Editing a minibinder against an archaeal aromatic ring hydroxylating enzyme

The target is an aromatic ring hydroxylating enzyme from Archaea, possibly one domain of it: MSLEEKIREKLKGIIDPELGLNIVDLGLIYELKVDNGKALIRMSLTTPACPYGPKILSDAKKAVENVPGVKEARVEITFNPPWNPSMASDEVKAMFENII

The starting binder is: GPSSRKRALRVNIFLEKGRVKVKVEPAKEGVKETPEAAVLRIKAKMRKVAEGKIPEVEELFLFTEKEEKEFRRLLRRLKRKFRKEAKKILQ

Co-folded model of the target and the binder:
Amino acid sequence: MSLEEKIREKLKGIIDPELGLNIVDLGLIYELKVDNGKALIRMSLTTPACPYGPKILSDAKKAVENVPGVKEARVEITFNPPWNPSMASDEVKAMFENII
Amino acid sequence: GPSSRKRALRVNIFLEKGRVKVKVEPAKEGVKETPEAAVLRIKAKMRKVAEGKIPEVEELFLFTEKEEKEFRRLLRRLKRKFRKEAKKILQ
């Protein structure tokens, strides 16, 4: 597995408490870059008002830092574009019962 | 333009006489998010209220007129589907 793939797998361990689904399958990881062991993750939250945002960001940073080969991790939050359920994996979208 | 004017909505989700109720009212302020994301969060909260995990929930949304129309359409679909699922479980 590439370093990027290993990072993505580690991030799947981080759950959005409001929806009960992991942040990767929700489509919250907008960009993942790794260069010389430096990881940059650009991600969002399901809402700008998410009270768990700081914890999710901290957990994401720690999870990425614990991947062998990662020297440092930066996690940046963005709401541009705002998250939409259509960004989630096909499996997760099916769980949303075709409301959208 | 006039179609881009924003409206804040308060959505209250609570249990009344054994049924989950969702009430929408005007509000002074709200959080900007897409109608689709808002309805999905409301669905998750309705399940938690129905399961007795939380007694009630208040959500505040900020929508354009177009977004509010879509939100209300999606919410109506959610309420209909939620009611059907509840009947299946009880039968």
């Amino acid at each position: 597995m590439s370093l990027e793939e290993k990072i993505r797998e580690k991030l799947k361990g981080i759950i959005d408490p409001e929806l009960g689904l992991n942040i990767v399958d929700l489509g919250l990881i907008y960009e993942l870059k790794v260069d010389n062991g430096k990881a940059l993750i650009r991600m969002s939250l399901t809402t700008p008002a998410c009270p768990y945002g700081p914890k999710i960001l901290s957990d994401a940073k720690k999870a990425v830092e614990n991947v062998p080969g990662v020297k440092e991790a930066r996690v940046e939050i963005t709401f541009n574009p705002p998250w939409n359920p259509s960004m989630a994996s096909d499996e997760v979208k099916a769980m949303f019962e075709n409301i959208i | 333009g006039p179609s881009s004017r924003k409206r804040a909505l308060r959505v209250n989700i609570f249990l009344e006489k054994g049924r989950v109720k969702v009430k929408v009212e005007p509000a002074k302020e709200g959080v900007k998010e897409t109608p689709e994301a808002a309805v999905l969060r409301i669905k998750a909260k309705m399940r938690k209220v129905a399961e007795g995990k939380i007694p009630e929930v208040e959500e505040l949304f900020l929508f354009t007129e177009k977004e509010e129309k879509e939100f209300r359409r999606l919410l109506r679909r959610l309420k209909r589907k939620f009611r059907k699922e509840a009947k299946k479980i009880l039968q």

All structures and binding effects here are model predictions, so experiments might show something different.

Predicted binding deteriorates after E36L. The binder's E36, on its first helix, hydrogen bonds to target N84 and rests against P85 and I100. Leucine's side chain cannot make that bond, which may be why the variant has no dependable placement on the target. The starting design remains the current lead.

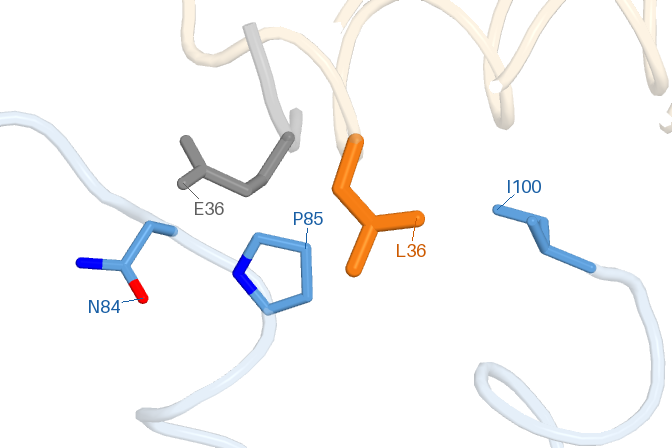
E36L near target N84, P85 and I100, with the old side chain gray, the new one orange and target residues blue. Throughout, dashed lines are the polar contacts of just the one model drawn; the text goes by what most predictions agree on, which may be fewer bonds.

Put simply, K43Y+A44E should make the binder stick more tightly. Both edits are on the first helix. Tyrosine keeps lysine's contact with target I99 and offers a broader nonpolar face, while glutamate reaches target L19, which alanine only grazed. Binder T34 also gains a hydrogen bond to the target's W83 backbone. Neither edit can be credited alone, and both enter the current lead.

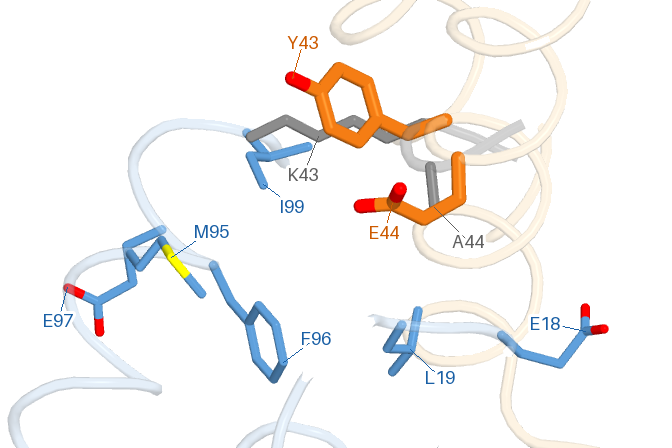
K43Y+A44E near target E18, L19, F96 and I99.

With V31F+R77W, the binder is expected to bind far less strongly. Its loop residue V31 lies against target P48 and A49, and R77, on the second helix, hydrogen bonds to the target's I100 backbone. The aromatic replacements may be too bulky, but no reliable complex emerges to show it. The pair is dropped.

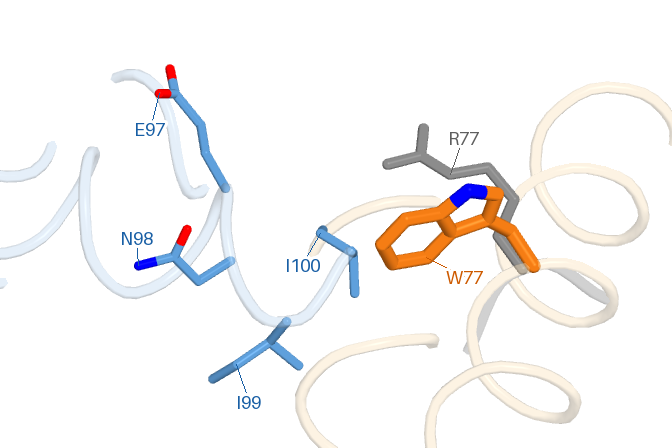
R77W, overlaid on the earlier design's pose, near target E97 through I100.

E33V renders the binder more potent in predicted binding. This loop position trades a hydrogen bond to target T47 for packing against the same residue. Threonine has a methyl group as well as a hydroxyl, and valine plausibly covers it without the cost of stripping water from a charge. V33 joins the current lead.

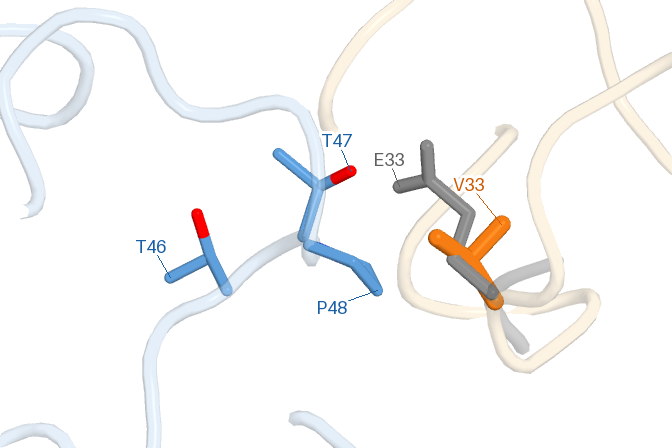
E33V near target T46, T47 and P48.

For the V39I+R41L variant, the modelled interface binds better. On the first helix, binder residue 39 shifts from target I100 to F96. Leucine at 41 still touches target T47 but gives up arginine's salt bridge to target E18. That bridge therefore looks dispensable, perhaps because binder K45 also pairs with E18. Both edits carry forward.

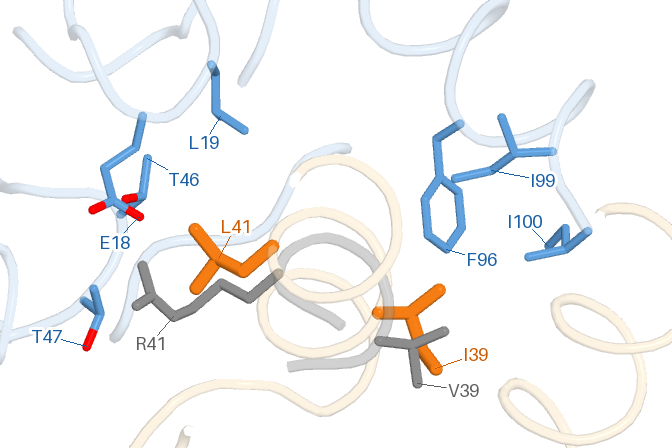
V39I+R41L near target E18, T47, F96 and I100.

The predicted effect of E36K+K81N is weaker binding. Lysine at binder position 36 holds on to target P85 but loses F96 and the hydrogen bond to N84. On the second helix, the shorter N81 bonds to the backbone of target I100 instead of N98, and lacks lysine's packing against I99 and I100. Either loss could matter, and the current lead stands.

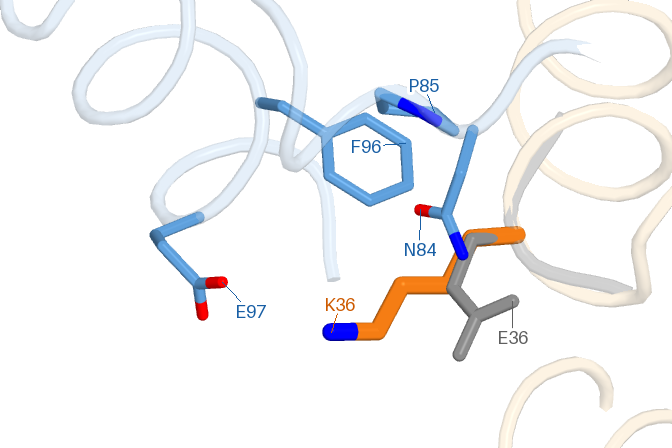
E36K near target N84, P85 and F96.

Computed binding deteriorates after K45R+R77S. Arginine at binder position 45 preserves the salt bridge to target E18, and serine at 77 still touches target I100, even bonding to its backbone. The cost may be indirect, since binder L40 comes away from target L19 and binder L41 from target T47. Neither edit is kept.

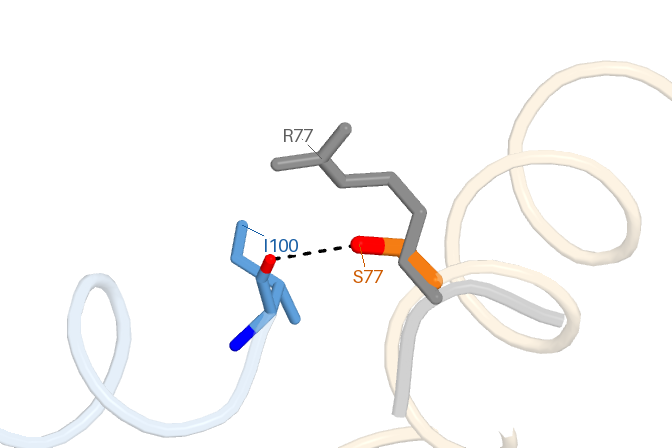
R77S beside target I100.

In short, Y43I+L74V is predicted to make the binder stick far less tightly. Binder Y43 and L74 meet target I99 and I100, respectively, from different helices. Shrinking both probably loosens the fit around these isoleucines, although the variant's placement is too uncertain to confirm it. The current lead is unchanged.

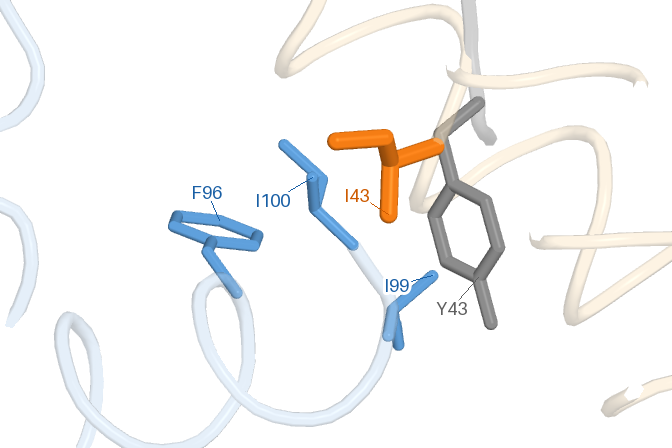
Y43I near target F96, I99 and I100.

If the binder receives L78S+K81F, it is expected to bind much less strongly. Its L78 leans on target I99, while its K81 lies along I99 and I100 and hydrogen bonds to the target's N98 backbone. Serine removes nonpolar surface and phenylalanine removes a hydrogen bond donor, either of which could explain the lack of a convincing bound structure. Both are discarded.

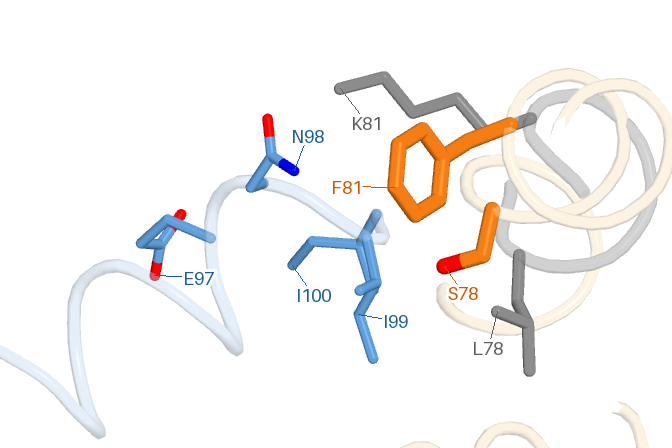
L78S+K81F, overlaid on the earlier design's pose, near target N98, I99 and I100.

G18K+L40V gives the binder higher predicted affinity. Binder loop position 18 has no lasting target contact before or after. At 40, leucine touched target L19 and W83, whereas valine meets L19, P85, F96 and I100, suggesting that a compact side chain settles better into this hydrophobic patch. Binder K48 also gains a hydrogen bond to the target's E18 backbone. The edits enter the current lead together, their separate effects unknown.

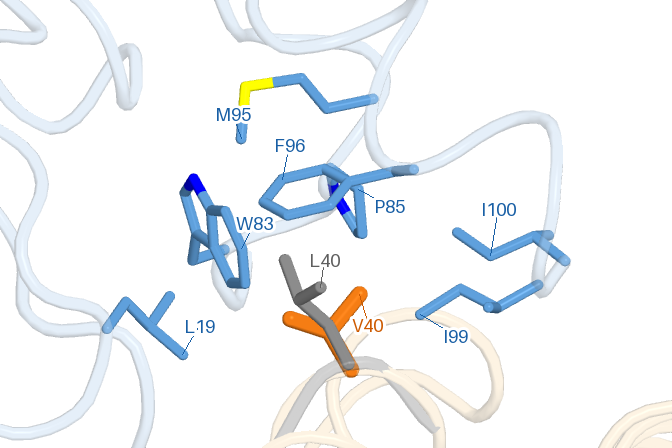
L40V near target L19, W83, P85, F96 and I100.

For T34I+E70R, the computed interface binds far worse. The binder's loop residue T34 touched target P82 and hydrogen bonded to the W83 backbone, while isoleucine merely rests on N84. Binder E36 also loses its hold on target N84. Position 70, on the second helix, engages the target in neither form, so the missing threonine hydroxyl is the likelier cause. The pair is dropped.

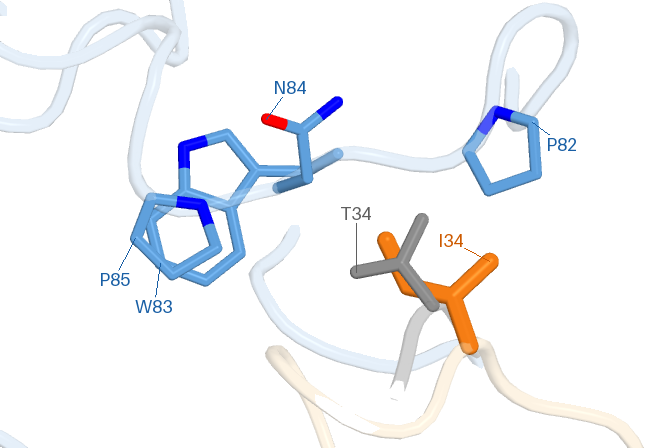
T34I near target P82, W83 and N84.

The expected effect of K17G is that binding gets neither stronger nor weaker. That fits a binder loop position where neither residue consistently reaches the target. The current lead keeps K17.

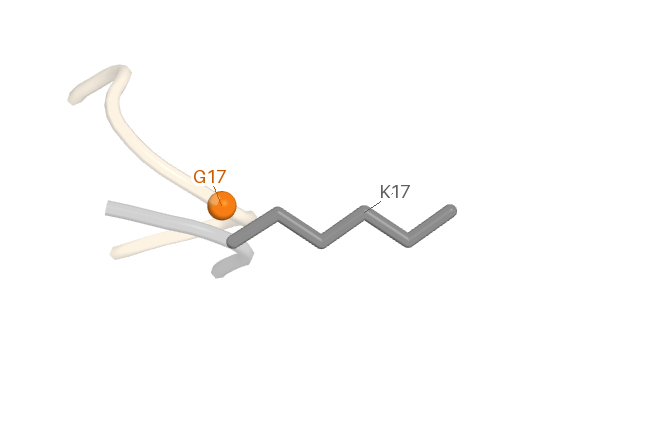
K17G, with no target residue close enough to draw.

Modelled binding after E36Y+E44D+R77L+L78Y deteriorates sharply. These edits remove the side chains that hydrogen bond to target N84 and the I100 backbone, shorten the one touching target L19, and enlarge the one against target I99. With no trustworthy complex to inspect, the damage cannot be assigned to any one edit. None is kept.

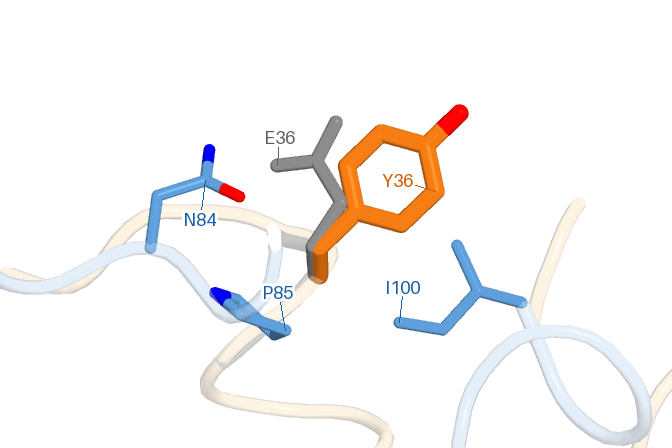
E36Y, overlaid on the earlier design's pose, near target N84, P85 and I100.

Put simply, K6R+E29K+E44A+E65G makes the binder stick more tightly in the prediction. Binder positions 6, 29 and 65 make no persistent target contact either way. Position 44 returns to alanine and only brushes target E18 and L19, so the earlier glutamate appears unnecessary, and removing it might ease repulsion from E18. Binder T34 also moves its hydrogen bond from target W83 to N84. The contacts do not clearly explain the gain, and all four edits carry forward.

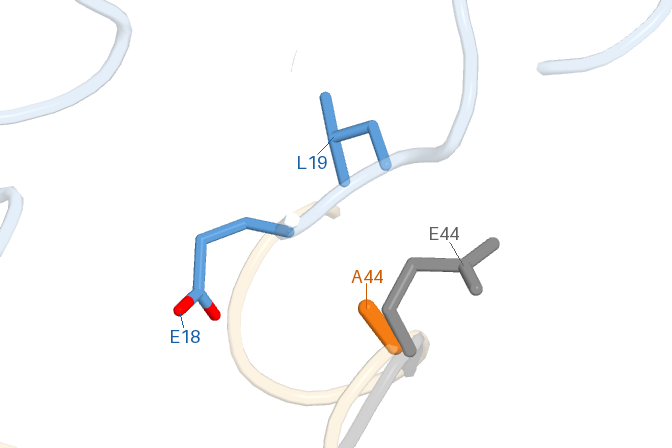
E44A near target E18 and L19.

With E36Y+A37Q, the binder is predicted to bind far less strongly. Tyrosine touches target P85 and I100 as glutamate did, but glutamine at 37 contacts target T47 where alanine sat against W83. Binder V33 loses target T47, and binder T34 loses target N84, suggesting that the added bulk dislodges the binder's loop. The current lead stands.

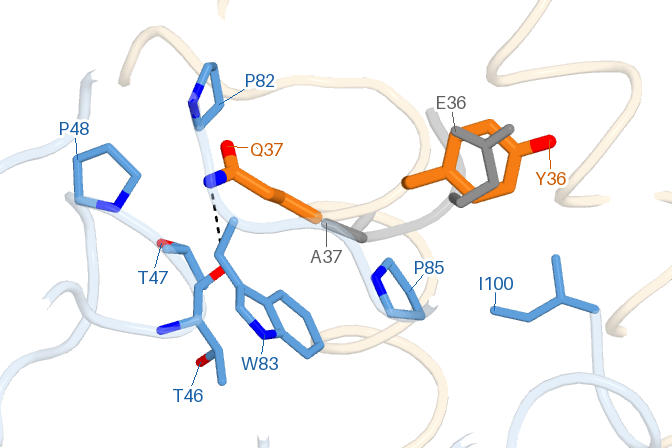
E36Y+A37Q near target T47, W83, P85 and I100.

R77K leaves the binder neither more nor less potent in computed binding. Arginine's hydrogen bond to the target's I100 backbone disappears and lysine forms no stable replacement, so that bond seems to contribute little. The current lead keeps R77.

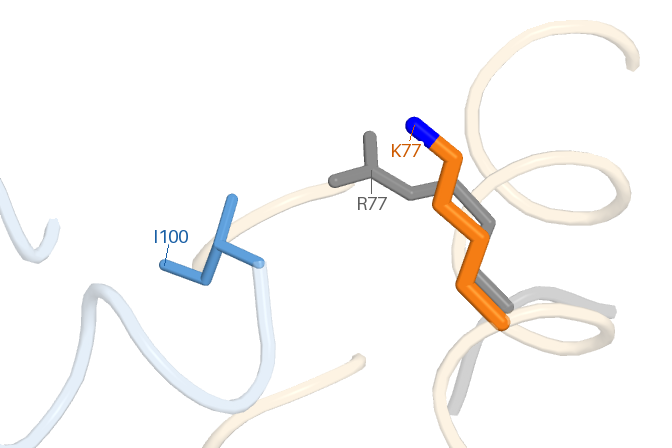
R77K beside target I100.

The best design carries K6R+G18K+E29K+E33V+V39I+L40V+R41L+K43Y+E65G and is predicted to bind far better than the start: GPSSRRRALRVNIFLEKKRVKVKVEPAKKGVKVTPEAAIVLIYAKMRKVAEGKIPEVEELFLFTGKEEKEFRRLLRRLKRKFRKEAKKILQ

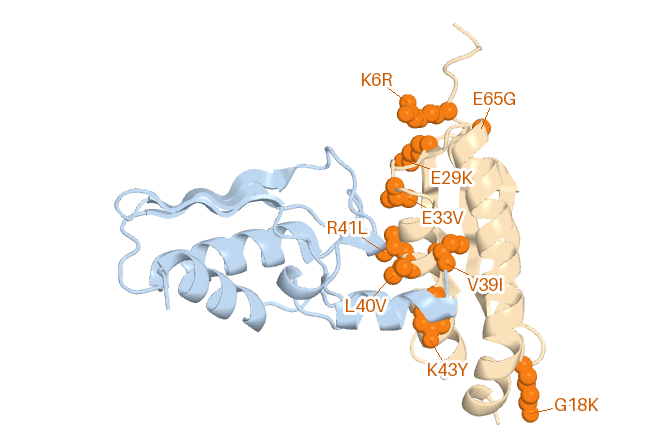
The final complex, with the target pale blue, the binder pale orange and side chains that differ from the start as orange spheres.

The predictions favor a largely hydrophobic binding face with modestly sized side chains. Binder V31, V33 and L41 cover the target's T47 to A49 loop, a small A37 sits against target W83, and V40 fits among target L19, P85, F96 and I100. Larger side chains, binder Y43, L74 and L78, surround target I99 and I100.

The favored polar residues are threonine at binder position 34, bonding to target N84, glutamate at 36, a positive charge at 45 facing target E18, and lysine at 81, reaching the target's N98 backbone. Position 77 accepts arginine or lysine. Although most of the evidence comes from combined edits, the predictions argue against replacing binder T34 or E36, adding bulk at 31 or 37, and trimming the side chains around target I99 and I100.